The target is an ArsR family transcriptional regulator from Nitrolancea hollandica.

Target sequence: MLADPLRMELIHQLSTESRTMRELVEATGQPPTRIRKHLSVLRQSGLVLMAQRDSETCYTLASPRVRDAYTVVRDLLLDRLTRYGALASVEEAADII

Starting minibinder: MSEREIEKRLVAEDLRIFFRRLYSLYLEAKRRGFLSEEEEEEIEENLRILREFVEEAIEKILA

A model of the two together, with the target as the first chain:
Amino acid sequence: MLADPLRMELIHQLSTESRTMRELVEATGQPPTRIRKHLSVLRQSGLVLMAQRDSETCYTLASPRVRDAYTVVRDLLLDRLTRYGALASVEEAADII
Amino acid sequence: MSEREIEKRLVAEDLRIFFRRLYSLYLEAKRRGFLSEEEEEEIEENLRILREFVEEAIEKILA
Repeated sequence: MLADPLRMELIHQLSTESRTMRELVEATGQPPTRIRKHLSVLRQSGLVLMAQRDSETCYTLASPRVRDAYTVVRDLLLDRLTRYGALASVEEAADII
Repeated sequence: MSEREIEKRLVAEDLRIFFRRLYSLYLEAKRRGFLSEEEEEEIEENLRILREFVEEAIEKILA
């Protein structure tokens, strides 16, 4: 497998809403040092930004437009592929995203 | 090549894989006839937005 599972999980978590480091640790089960390393590169790419939420630092996808685009595509495809019996393909997509 | 440069290339590959897998799911749903013509147009528009963003992110990582 060429994809890094932690990086893919981080992208998935941030595509649904902004997350603090505590929330990302809870969702991934990974230590903050590993998460921060991946977030650093994702922030350099412009994919992820830091923001404040209730006086706590959080991470988010850089653009609501990008987040909305991802959500529309993912939700529709997963719904159709699971509804019409393409379960193996949906499980693969869910593992990625 | 430095460890940081190697890591940047791995992240760029992950972004390519991320988009490619999403696009492959679209092609599968389209091929099977699971999507209306309107739904195909909507997905293609949003995939174009995602593709552009992913390509820009990769350029920044590898710059």

All structures and binding effects here are computed estimates that experiments would have to confirm.

We begin in the binder's first helix with Glu7→His and Ile17→Asp. Glu7 rests on target Val41, and Ile17 on target Leu2 and Ala3. If both mutations are introduced, binding is predicted to weaken. His7 keeps its contact, while Asp17 only grazes Ala3. Lost nonpolar contact may be responsible, but this pair cannot separate the two mutations.

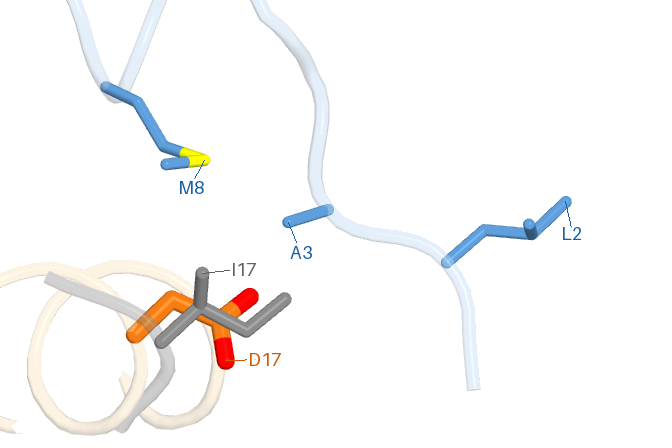
Ile17→Asp near target Leu2 and Ala3, with the old side chain gray, the new one orange and target residues blue. In every panel, a dashed line is a polar contact in that particular model; a bond that most other predictions lack is treated as absent in the text.

Further along that helix, Leu25→Ala shortens a side chain touching target Leu81. This variant is predicted to bind more tightly and becomes the current lead. Ala25 meets target Ile97 instead, perhaps letting the end of the target chain settle differently.

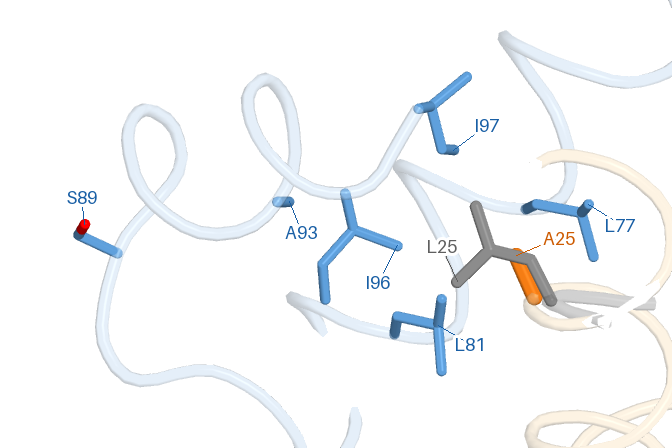
Leu25→Ala with target Leu81, Ile96 and Ile97.

Now take Ile17→Asp alone, where the isoleucine lies against target Ala3. The mutation weakens predicted binding, so we keep isoleucine. Asp17 still reaches Ala3, but a carboxylate is probably a poor match for this nonpolar spot.

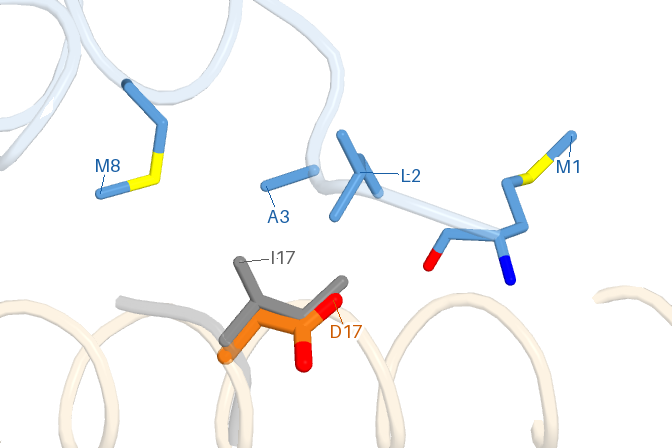
Ile17→Asp with target Leu2, Ala3 and Met8.

The next candidate pairs Tyr26→Leu in the first helix with Ile49→Thr in the second. Tyr26 touches target Leu77, and Ile49 target Arg65 and Ala69. Computed binding goes down against the current lead. Leu26 hardly reaches Leu77, while Thr49 keeps both partners. Each removes hydrophobic surface, so either could be responsible.

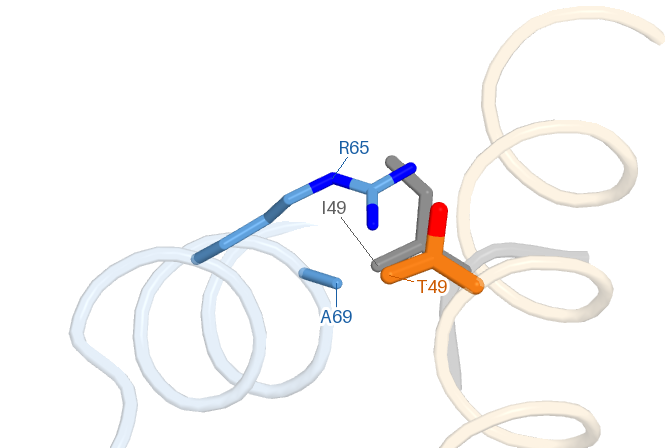
Ile49→Thr with target Arg65 and Ala69.

Consider Lys8→Leu with Asp14→Tyr in the first helix. Lys8 only brushes target Gln44. Asp14 forms a salt bridge with target Arg7, hydrogen-bonds to the backbone of target Asp4, and touches target Ala3 and Met8. Together the mutations hurt predicted binding badly. Leu8 skims target Val41, and Tyr14 retains only Met8. The lost polar interactions are the likeliest cause, though Leu8 may contribute.

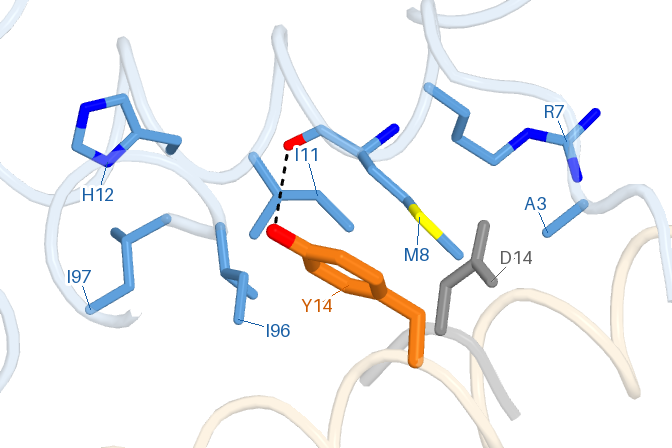
Asp14→Tyr with target Ala3, Arg7 and Met8.

In the binder's loop, Phe34→Tyr alters a ring lying against target Arg80, Leu81, Tyr84 and Ala86. The calculation suggests essentially unchanged binding, and the current lead stands. Tyr34 keeps all four partners and adds a backbone hydrogen bond with Arg80, to no apparent benefit.

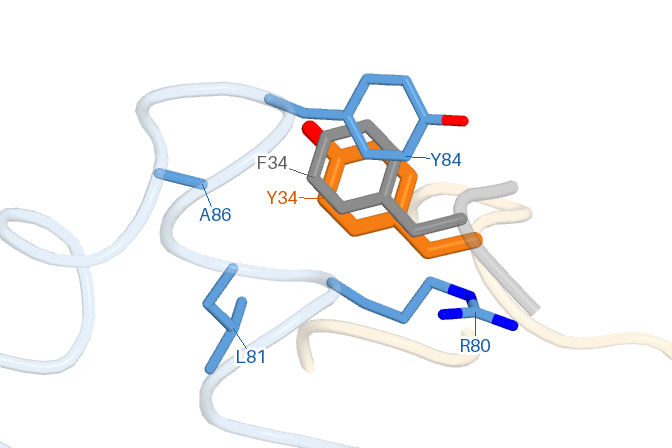
Phe34→Tyr with target Arg80, Leu81, Tyr84 and Ala86.

What about Ile17→Met, at the binder's contact with target Ala3? If methionine goes in, binding is expected to weaken. The contact survives, and binder Arg21 even gains hydrogen bonds to the target backbone. Contacts don't explain the loss, though isoleucine's compact, branched shape may fit better.

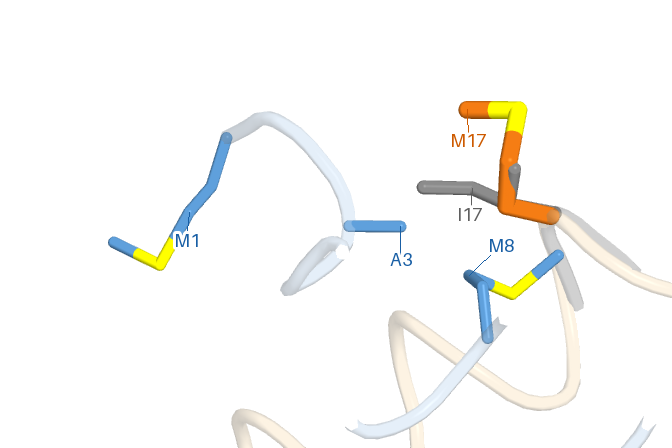
Ile17→Met with target Met1, Ala3 and Met8.

We return to Phe34→Tyr, on the target's Arg80 to Ala86 stretch, now with Ala57→Gln in the second helix, where alanine barely reaches target Leu47. This variant is predicted to bind more tightly, and both mutations enter the current lead. Tyr34 keeps the same partners, and Gln57 just brushes target Ser45 and Gly46. Elsewhere, binder Val11 moves from target Arg7 to Gln44 and Ser45, and binder Leu15 also reaches Ser45. Since Tyr34 alone was neutral, Gln57 probably drives the gain, perhaps by reseating the first helix.

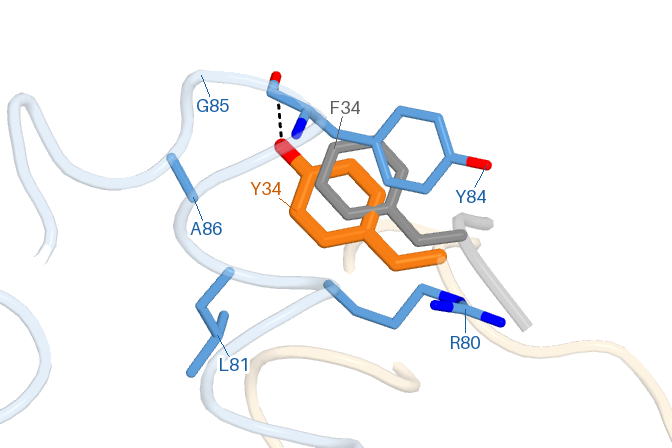
Phe34→Tyr with target Arg80, Leu81, Tyr84 and Ala86.

Next comes Arg21→Thr in the first helix. The arginine touches target Met8 and Ile96 and hydrogen-bonds to the backbone of target Asp95 and Ile96. The mutation strengthens predicted binding, giving a new current lead. Thr21 bonds to the backbone of target Ala3 instead, and binder Phe18 gains target Met8. A short polar side chain may leave room for closer packing.

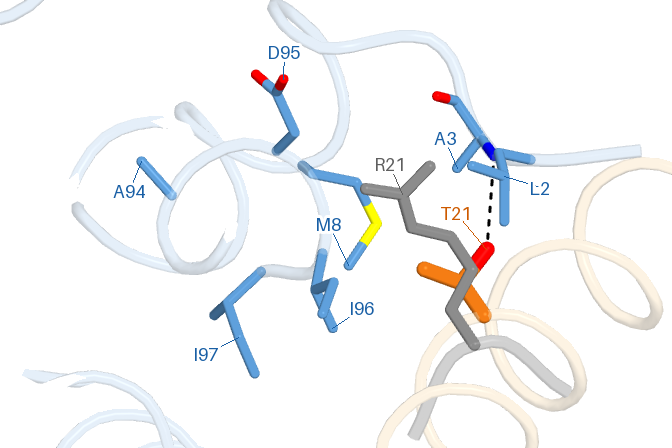
Arg21→Thr with target Ala3, Met8, Asp95 and Ile96.

One turn along, Ala25→Pro replaces a residue now touching target Ile96. Computed binding stays flat, so we keep alanine. Pro25 grazes target Leu77 and Leu81, and binder Thr21 loses its hydrogen bond. Proline usually strains a helix, and the contacts don't explain why it is tolerated here.

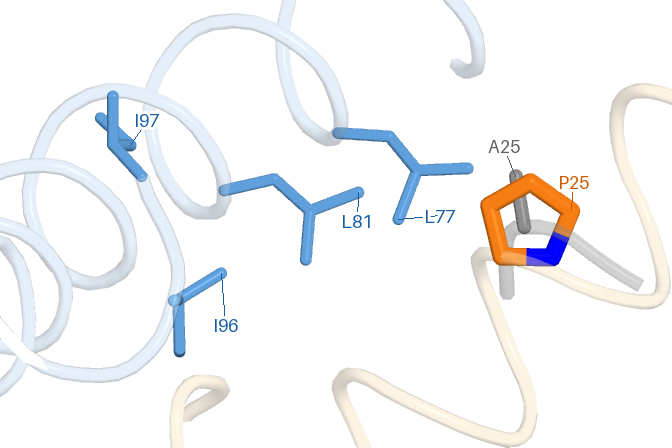
Ala25→Pro with target Leu77, Leu81 and Ile96.

Tyr34→Phe removes the hydroxyl from the loop ring on target Arg80, Leu81 and Tyr84. This neither helps nor hurts predicted binding, and tyrosine stays. Phe34 holds all three contacts, so the ring appears to do the work.

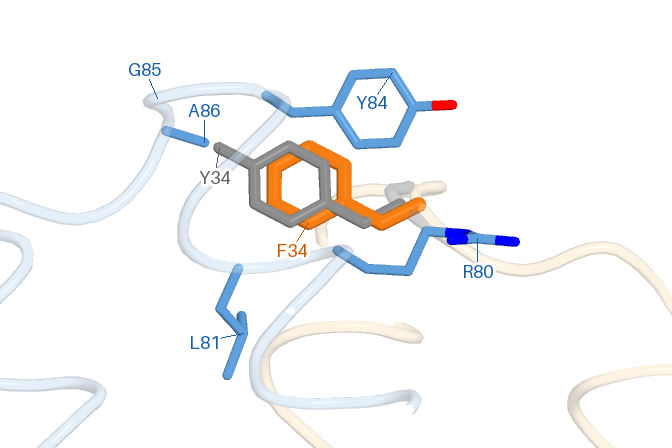
Tyr34→Phe with target Arg80, Leu81 and Tyr84.

In the second helix, Leu50→Phe enlarges a side chain nestled against target Val66, Ala69 and Tyr70. Modelling suggests much poorer binding. Phe50 keeps only Val66 and picks up target Leu47, while binder Ile17 and Thr21 lose their hold on the start of the target chain. The ring is probably too bulky and displaces the binder.

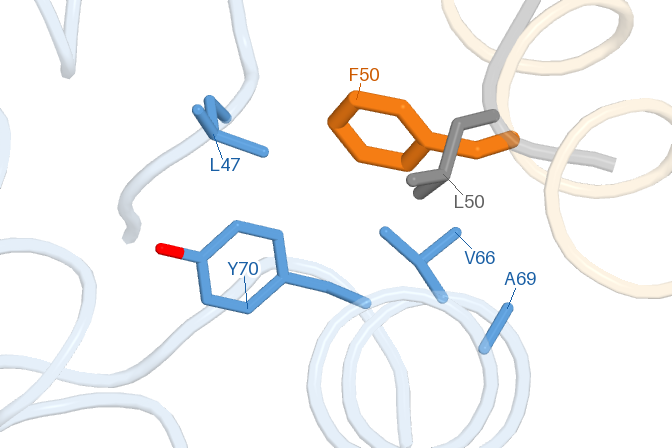
Leu50→Phe with target Leu47, Val66, Ala69 and Tyr70.

Now Gln57→Ala trims the binder residue that brushes target Ser45 and Gly46. If alanine returns, binding is predicted to weaken sharply. Ala57 still skims Ser45, but binder Val11 leaves target Gln44 and Ser45 for Arg7, reversing its earlier move. This isolates Gln57 as important, apparently through the binder's positioning more than through direct contact.

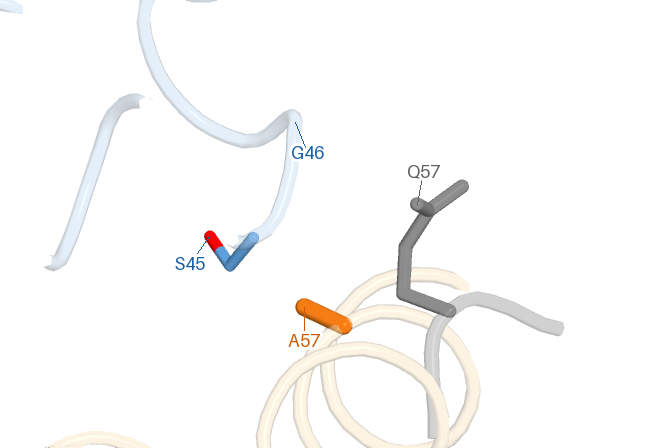
Gln57→Ala with target Ser45 and Gly46.

Another candidate combines Ala25→Leu, beside target Ile96, with Glu39→Asp in the second helix, where glutamate touches target Leu76 and forms a salt bridge with target Arg80. This variant is predicted to bind about as tightly as the current lead, which we retain. Asp39 preserves both interactions, and Leu25 barely meets target Leu77. Unless the effects cancel, either acid will do, and alanine's earlier advantage depends on its surroundings.

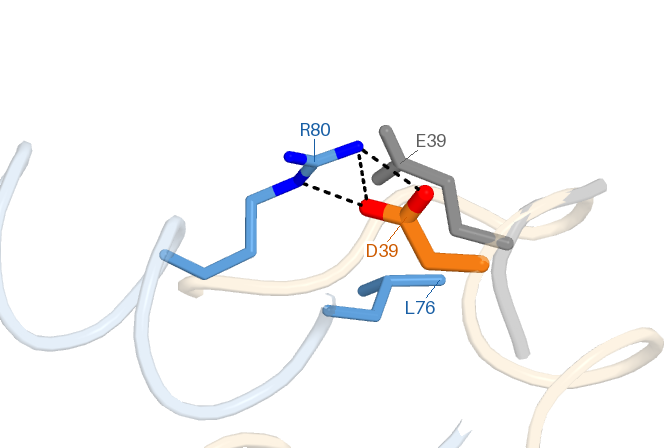
Glu39→Asp with target Leu76 and Arg80.

Arg32→Lys, near the end of the first helix, changes a residue with no stable target contact. It leaves predicted binding about where it is and is not carried forward. Lys32 finds no steady partner either, as we might expect of a conservative swap at the periphery.

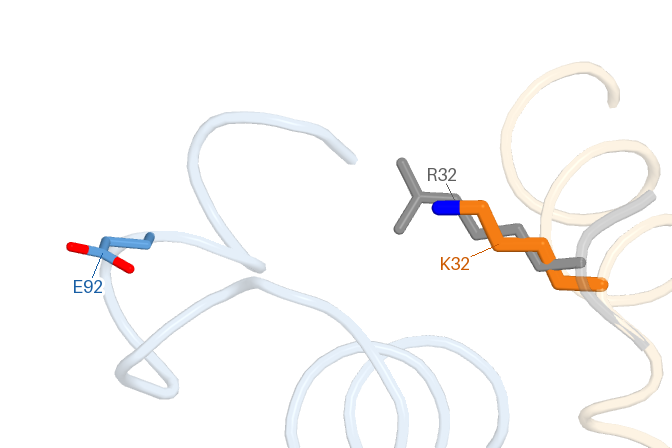
Arg32→Lys with target Glu92.

Also in the first helix, Leu22→Asp replaces a side chain lying on target Tyr70 and Val73. Computed binding drops steeply against the current lead. Asp22 keeps only Val73, and binder Ile17, Thr21 and Leu50 each lose an interaction. Stripping water from a charge at this hydrophobic surface is likely costly.

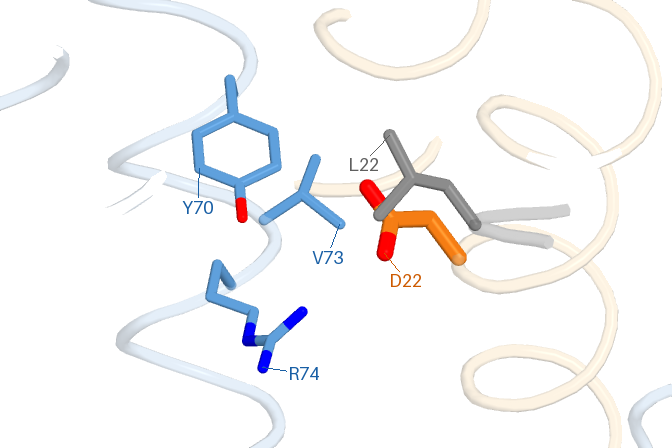
Leu22→Asp with target Tyr70, Val73 and Arg74.

With Leu50→Trp we revisit the binder's contact with target Val66, Ala69 and Tyr70. The mutation hurts predicted binding severely. Trp50 keeps all three, adds target Leu47 and hydrogen-bonds to the Val66 backbone, yet binder Phe18, Tyr26 and Tyr34 each lose a contact. As with phenylalanine, extra bulk here seems to disturb the fit elsewhere.

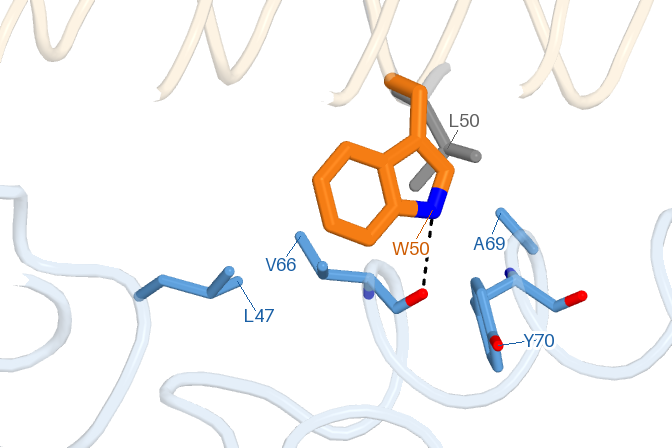
Leu50→Trp with target Leu47, Val66, Ala69 and Tyr70.

Phe18→Tyr adds a hydroxyl to a first-helix ring sitting among target Met8, Ile11, Leu47 and Tyr70. The calculation suggests far poorer binding. Tyr18 hydrogen-bonds to Tyr70 but loses target Leu47, and binder Thr21 loses its bond to target Ala3. The new bond probably cannot repay the cost of fitting a hydroxyl into this nonpolar pocket.

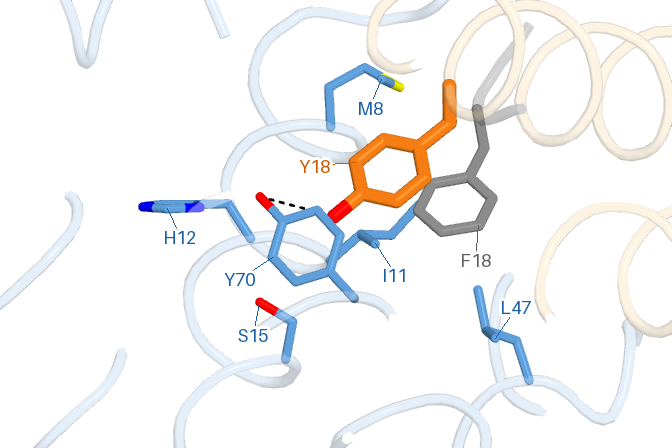
Phe18→Tyr with target Met8, Ile11, Leu47 and Tyr70.

The best design overall therefore carries Arg21→Thr, Leu25→Ala, Phe34→Tyr and Ala57→Gln, and is predicted to bind far better than the starting binder.

Final sequence: MSEREIEKRLVAEDLRIFFRTLYSAYLEAKRRGYLSEEEEEEIEENLRILREFVEEQIEKILA

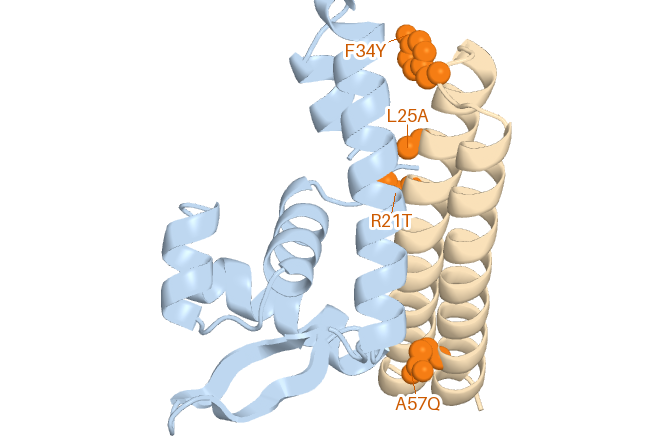
The final complex, with the target pale blue, the binder pale orange and side chains that differ from the start as orange spheres.

So what does this target want? The predictions favor a closely fitted hydrophobic core, with binder Phe18 against target Met8, Ile11, Leu47 and Tyr70, and binder leucines 22 and 50 along the target's Val66 to Val73 stretch. Around that core, they favor branched, nonpolar Ile17 by target Leu2 and Ala3, short polar Thr21 at the Ala3 backbone, and Gln57 near target Ser45.

They also support keeping binder Asp14 opposite target Arg7, and Tyr26 and Ile49 on their nonpolar contacts, though these were changed only in pairs. There is more freedom at binder positions 25 and 32, at 34 between phenylalanine and tyrosine, and apparently at 39 between the two acids facing target Arg80. What the predictions steer us away from on the binder is an aromatic ring at 50, a hydroxyl on the ring at 18, aspartate at 17 or 22, methionine at 17 and alanine at 57, even where the change brings a new hydrogen bond.